# Fitting a minibinder to a helix and a strand edge of catalase

This site on a gammaproteobacterial catalase poses two chemical problems at once. A helix mixes greasy methionines with amides and carboxylates, while a nearby strand offers backbone groups that need hydrogen-bond partners. A binder has to cover the nonpolar surface without stranding the polar groups.

Target sequence, possibly a single domain: MTTVLSLPTAPLSTSSTNSPRDTETKSGNNSNERKQLELSQTQIQRHIESHRAVTTQHSSPPNYQYQPLDGALYIVSGDVVFDTSAEPNNPQATLEKAQLIRMASMAPIDPSLQDRNASQQAMMMVTQAKGEINTVSAESLGRHIDVLV

Starting minibinder, 92 residues: SELDRLLDEDVDVHEQIIEMLENMDKEGMWGGLSEEQREAAREAIRLAREAIAARRRIKEGDPGALEEFLRLMRRWLRAMRRFFSPYLRIPV

Structure prediction before any mutation:
Amino acid sequence: MTTVLSLPTAPLSTSSTNSPRDTETKSGNNSNERKQLELSQTQIQRHIESHRAVTTQHSSPPNYQYQPLDGALYIVSGDVVFDTSAEPNNPQATLEKAQLIRMASMAPIDPSLQDRNASQQAMMMVTQAKGEINTVSAESLGRHIDVLV
Amino acid sequence: SELDRLLDEDVDVHEQIIEMLENMDKEGMWGGLSEEQREAAREAIRLAREAIAARRRIKEGDPGALEEFLRLMRRWLRAMRRFFSPYLRIPV
């Protein structure tokens, strides 16, 4: 069971754009805050769905956290969880799973530090799975040589 | 020989994992691991180094070194499985 307790830490960026909303001098901060939440929500959803698109089989549904504003709920943070357990007695399947997770970790256009750290962990899983494949082969070959000698 | 190639590839895997784990330590990334994960990483490094030494003894013709290398590999694999969480959470 994965417990996800991410606090919303993503900064809401104030864009220096020339949009009509940004030029209103009488604006209420709720309108500006709503626009920032909508933009951030879109970015969070795209980021998480980019992760999941590479391997739906090995990823959780998105886990989102919400903030209410004006009677609506807005996504302000979220996560995705990958199943990094080894496949029992099937190191080839473990290797393939790890390669998918490694690619999924880096799938968003602008990978975060957390994405890069996850990719490195998946790369260790790839490397370990290759070692298991080779060890199984070495065990079989060594047993065969012992019989022949 | 094919066996020698496979054993040398396993040593390459061991050396890569040692480097990755030690680089994680140097960069302070172990702070996010549980104590059980840290112990598994230390055990994996220890077992990998023992396996590398056993490989050398295989080249020297030491009797029983191949069986020892393969036992060390299996213990190393168990340590690596303890190191990996059953899940990897990526927060946004």

Nothing here was made or assayed; structures and binding outcomes alike are computed.

The binder lays helices 1 and 3 along the target helix from Met124 to Leu141, and its C-terminal strand pairs with target residues Gly78 to Phe82. Each step mutates the incumbent, the best design so far.

## Step 1: D10N/S85G

Binder Asp10, in helix 1, hydrogen-bonds to target Thr135; binder Ser85, in the loop before the strand, bonds through its backbone to target Thr84. Due to D10N/S85G, the predicted interaction is reinforced, and both mutations carry forward.

Asn10 bonds to target Asn134 as well as Thr135, and Gly85 keeps the backbone bond, although salt bridges to target Glu132 disappear. An amide can both donate and accept hydrogen bonds, and glycine may ease the turn; either could be responsible.

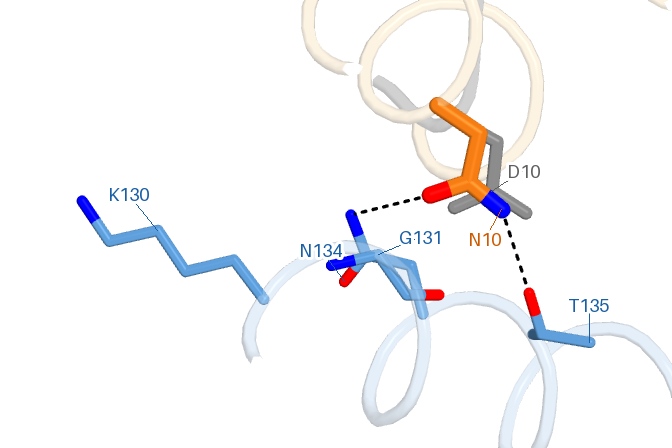
D10N, with the old side chain gray, the new one orange, and target Lys130, Gly131, Asn134 and Thr135 blue. Here and below, any dashes link polar atoms that lie close in one sampled model; the text follows the consensus of the predictions, so the two can differ.

## Step 2: F84A/R89G

Binder Phe84, ending helix 3, rests against target Met124, Met125 and Gln128. On the binder strand, Arg89 covers target Val81 and forms a salt bridge with Asp79. For this variant, predicted affinity falls sharply, so the incumbent stays.

Ala84 makes no lasting contact, and Gly89 only grazes the target strand. Lost nonpolar burial and lost charge pairing probably both contribute.

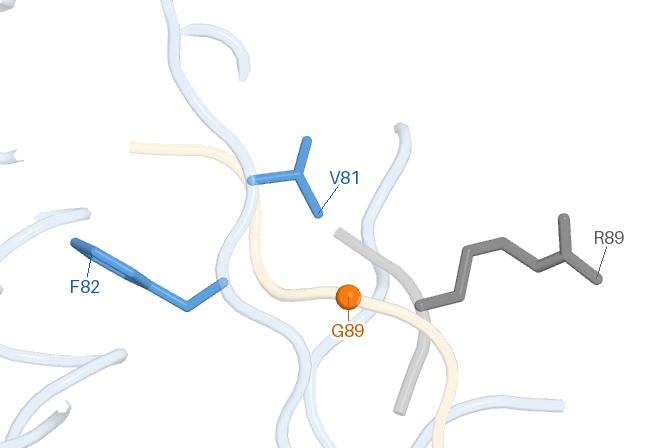
R89G beside target Val81 and Phe82, with the old binder superimposed on the new pose.

## Step 3: L21F

Binder Leu21, in helix 1, leans on target Met124. L21F registers as essentially no change in predicted binding and is not kept. The ring meets the same methionine, so its extra bulk apparently adds little.

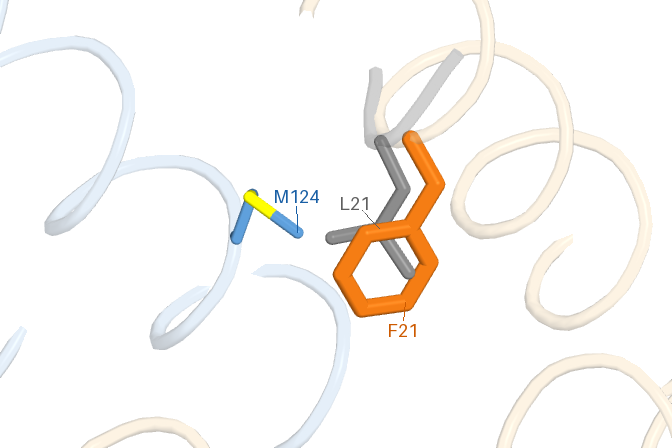
L21F beside target Met124.

## Step 4: I90N

On the binder strand, Ile90 nestles among target His51, Phe82, Ser105, Asp115 and Ala118, its backbone paired with Val80. With I90N, the binder is expected to bind less avidly, and isoleucine stays.

Asn90 holds none of these contacts steadily, even the backbone bond. Since the side chains are similar in size, the pocket probably needs nonpolar character.

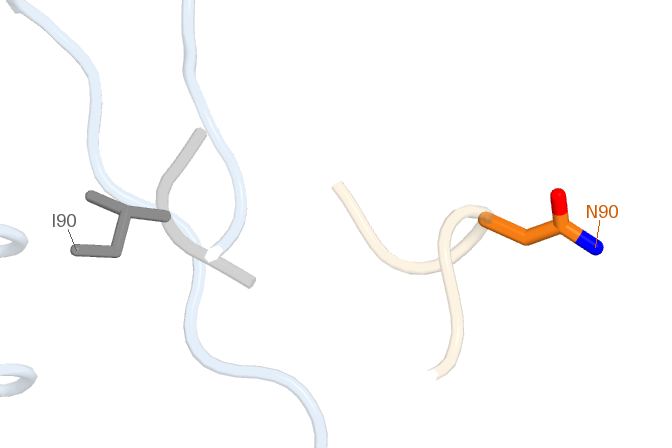
I90N, with the old binder superimposed on the new pose and no target residue near enough to draw.

## Step 5: M29Q/Y87R

Binder Met29, in a loop, touches target Asn117. Binder Tyr87 starts the strand, lying against target Val81 with a backbone bond to Thr84. Due to this pair, the modelled interaction is strengthened, giving a new incumbent.

Gln29 has no stable partner, while Arg87 reproduces tyrosine's contacts, so contacts do not explain the gain. Positive charge might suit the acidic target strand.

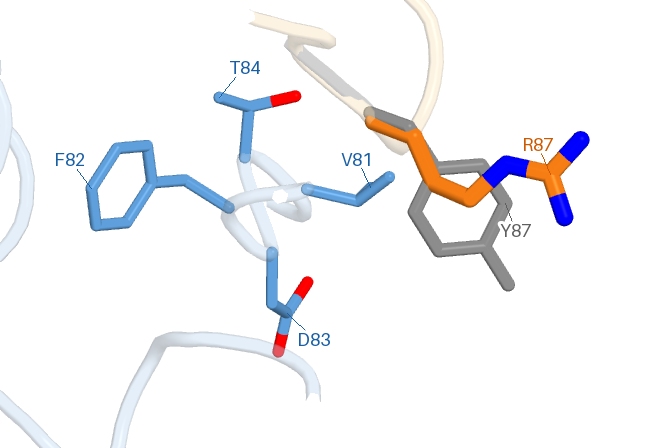
Y87R beside target Val81, Phe82, Asp83 and Thr84.

## Step 6: L66F/R81E

In binder helix 3, Leu66 grazes target Gly142, while Arg81 touches target Ala86 and bonds to the Thr84 backbone. For this variant, computed affinity stays about level, and the incumbent holds.

Phe66 settles against Gly142; Glu81 loses the hydrogen bond and approaches the like-charged target Glu132. Added packing and a new salt bridge from binder Glu67 to target Arg143 may offset those costs.

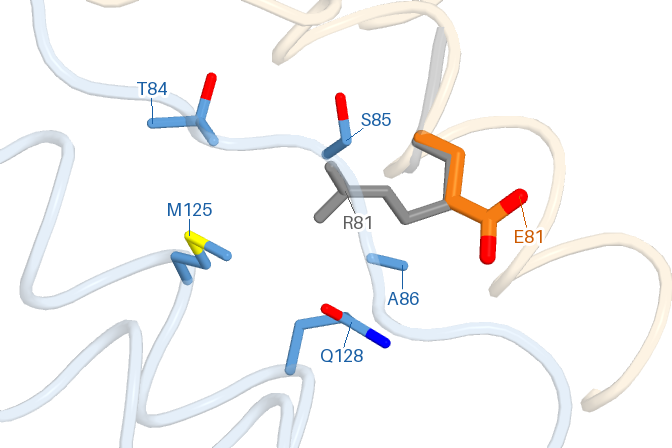
R81E near target Thr84, Ser85, Ala86, Met125 and Gln128.

## Step 7: M80T/L88Y

Binder Met80, in helix 3, contacts target Gln128. On the binder strand, Leu88 touches target Thr84 and Ala118 and pairs with the Phe82 backbone. The prediction is a large regression from the incumbent, and both mutations are dropped.

Thr80 still reaches Gln128. Tyr88 keeps its backbone pairing but trades Thr84 for target Asn117, and binder Pro86 loses its backbone pairing with Thr84. The larger ring may distort the strand's approach, though threonine could also weaken the helix.

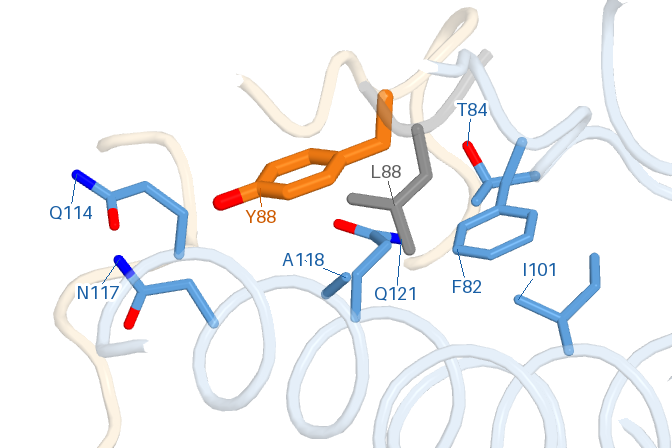
L88Y among target residues including Phe82, Thr84, Asn117 and Ala118.

## Step 8: L6Y/V92I

Binder Leu6, in helix 1, covers target Asn134, Ser137 and Ala138; the binder's terminal Val92 meets target Ile44, His47 and Ile48. With L6Y/V92I, the binder is predicted to bind less avidly, so neither is kept.

Tyr6 exchanges Ala138 for target Leu141, and Ile92 adds packing against target Ser77 and Gly78. Either larger residue may fit less comfortably, even where it touches more.

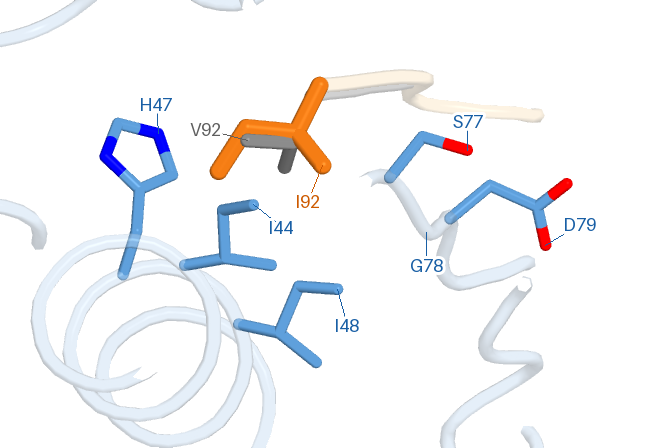
V92I near target Ile44, His47, Ile48, Ser77, Gly78 and Asp79.

## Step 9: N10M/L77Y

Binder Asn10 now hydrogen-bonds to target Thr135, and binder Leu77, in helix 3, lies against target Gln128 and Glu132. Due to N10M/L77Y, the predicted interaction is undermined, and the incumbent stands.

Tyr77 adds a hydrogen bond to Glu132, while Met10 merely rests on target Asn134 and Thr135. Losing the amide may outweigh the new bond, or the ring may crowd the helices.

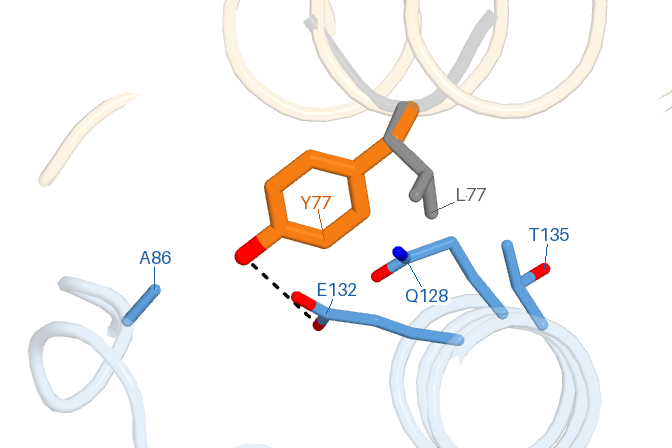
L77Y near target Ala86, Gln128, Glu132 and Thr135.

## Step 10: L7H/N10I

In binder helix 1, Leu7 brushes target Ala138 and Asn10 bonds to target Thr135. For this variant, modelled affinity falls steeply, and it is discarded.

His7 remains peripheral, and Ile10 touches target Asn134 without a hydrogen bond. The pose shifts, and binder Trp76 and Leu77 leave target Gln128. A branched hydrocarbon probably suits this polar patch poorly, although histidine may share the blame.

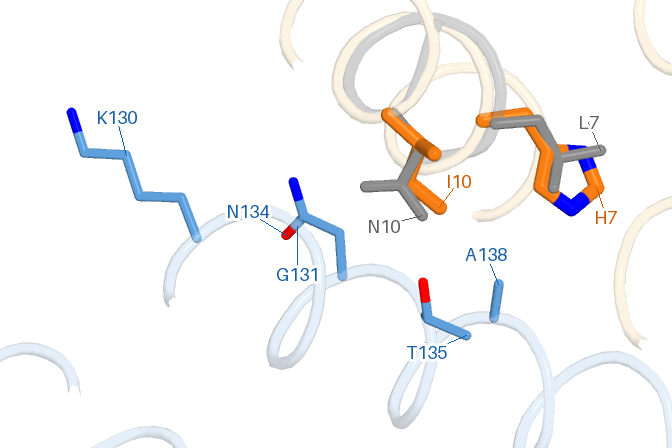
N10I and L7H near target Lys130, Gly131, Asn134, Thr135 and Ala138.

## Step 11: F84L

Binder Phe84 sits against target Met124, Met125 and Gln128. F84L comes out as a predicted improvement on the incumbent and carries forward.

Leu84 keeps those partners. Binder Met20 and Met24 gain contacts with target Met123 and Met124, respectively, and binder Gln29 bonds to target Asn117, though some other helix 1 contacts lapse. Leucine probably lets its neighbours settle while still reaching a surface that alanine could not.

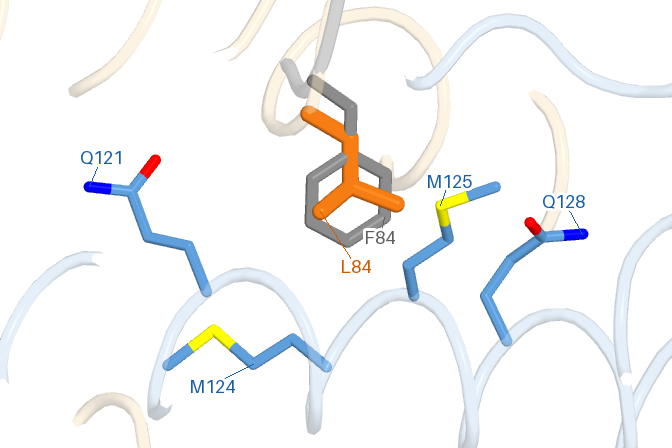
F84L beside target Gln121, Met124, Met125 and Gln128.

## Step 12: V92A

Binder Val92 touches target Ile44, His47 and Ile48 and pairs with the Gly78 backbone. With V92A, the binder is expected to bind much as before; valine stays.

Ala92 retains only Ile48 and the backbone bond, suggesting that bulk matters little at this terminus.

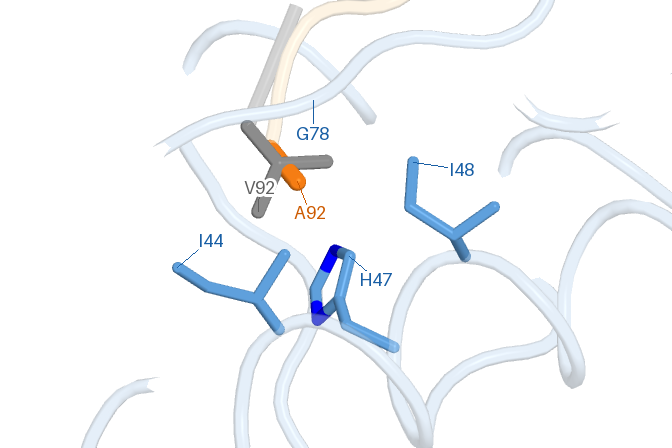
V92A near target Ile44, His47, Ile48 and Gly78.

## Step 13: M20L/L66I

Binder Met20, in helix 1, spans target Met123 and Met124, while binder Leu66 has no steady partner. M20L/L66I leaves the predicted interaction essentially undisturbed and is not adopted.

Leu20 keeps only Met124, and Ile66 remains unengaged. A new hydrogen bond from binder Gln16 to target Thr127 may compensate.

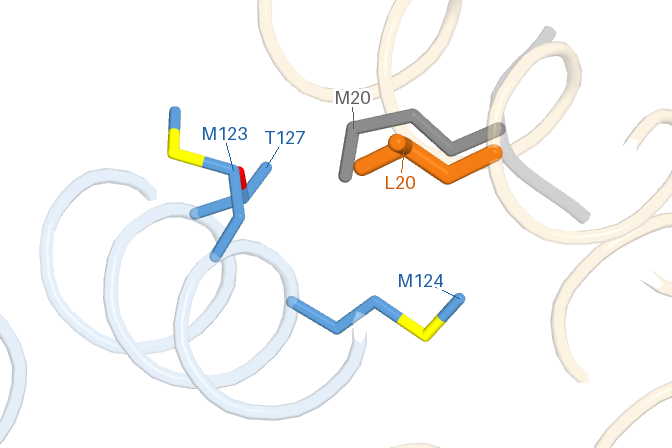
M20L beside target Met123, Met124 and Thr127.

## Step 14: G85S/R87Y

These mutations restore two starting residues. Binder Gly85 and Arg87 both make backbone bonds to target Thr84, and Arg87 covers target Val81. For this variant, predicted affinity falls, so glycine and arginine remain.

The restored residues keep those contacts, but binder Arg81 loses its hold on the target's Thr84–Ala86 loop. The junction seems to prefer glycine, arginine or both.

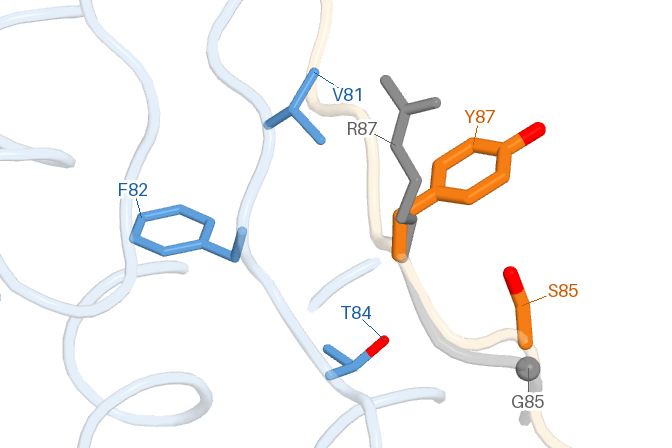
R87Y and G85S near target Val81, Phe82 and Thr84.

## Step 15: E9T

Binder Glu9, in helix 1, now only skims target Asn134. The computed result is no real change from the incumbent, which stays. Thr9 sits more fully against Asn134, a contact that seems to count for little.

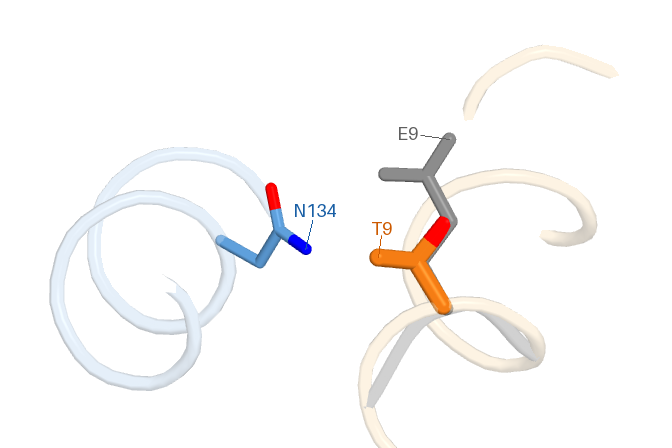
E9T beside target Asn134.

## Step 16: M20L/R87I

Binder Met20 contacts target Met123 and Met124; binder Arg87 contacts target Val81 and Thr84. With M20L/R87I, the binder is predicted to bind less avidly, and the pair is rejected.

Leu20 keeps both methionines, whereas Ile87 retains its backbone bond but loses Val81. Because M20L was tolerated alongside L66I, R87I is the likelier cause, perhaps lacking the reach of arginine or tyrosine.

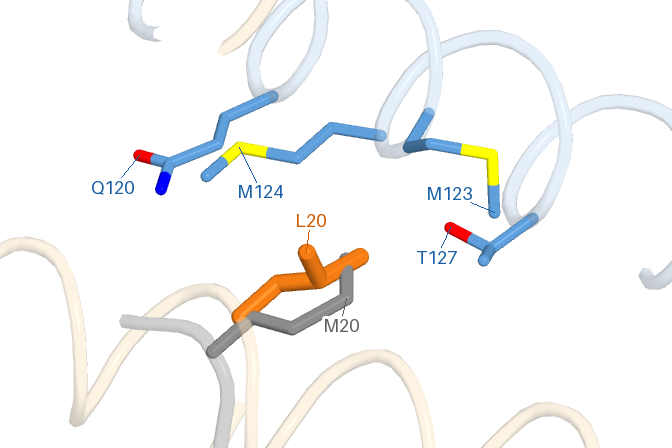
M20L near target Gln120, Met123, Met124 and Thr127.

## Step 17: N10Y/I90Q

Binder Asn10 now lightly touches target Lys130, Gly131, Asn134 and Thr135, while binder Ile90 fills the pocket beside target Phe82. Due to N10Y/I90Q, the predicted interaction is severely undermined, and the incumbent remains.

The binder cannot be placed reliably, so its contacts cannot be read. A polar residue at 90 plausibly repeats the problem of I90N, and tyrosine may crowd position 10.

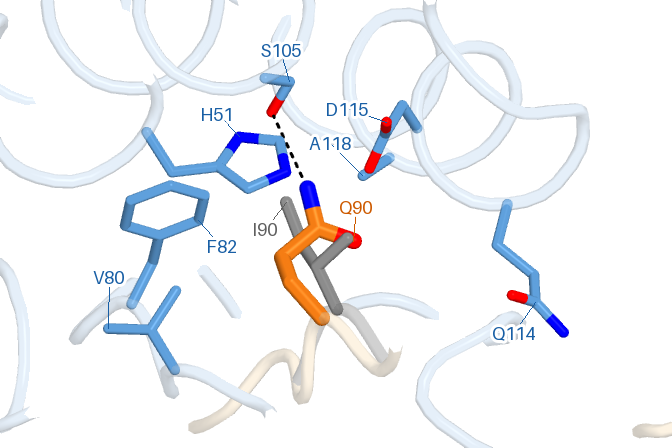
I90Q with target residues including His51, Phe82, Ser105, Asp115 and Ala118.

## What this target wants

The best design comes from step 11 and carries D10N/M29Q/F84L/S85G/Y87R. It is predicted to bind far better than the start, with a confidently modelled interface.

Final sequence: SELDRLLDENVDVHEQIIEMLENMDKEGQWGGLSEEQREAAREAIRLAREAIAARRRIKEGDPGALEEFLRLMRRWLRAMRRFLGPRLRIPV

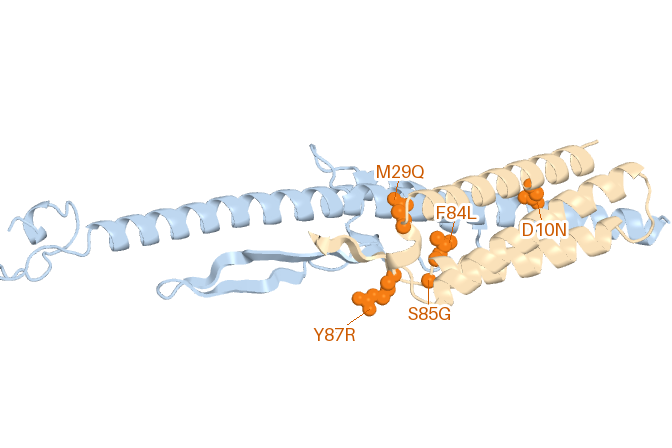
The final complex, with the target pale blue, the binder pale orange and side chains that differ from the start as orange spheres.

The predictions favor a binder strand paired with the target's edge and anchored by nonpolar Ile90, together with helices that surround target Met124. At binder position 84, leucine serves better than phenylalanine.

Paired mutations point, less certainly, to binder Asn10 facing the polar patch, Gly85 and Arg87 at the junction, Leu88 beside target Ala118, and Arg89 opposite target Asp79. Binder positions 9, 20, 21 and 66 look more tolerant, and 92 accepts alanine.

The predictions argue against an amide at 90. They also disfavor the combinations that strip the side chains from 84 and 89, put hydrophobic bulk at 10, or introduce tyrosine at 6, 77 or 88.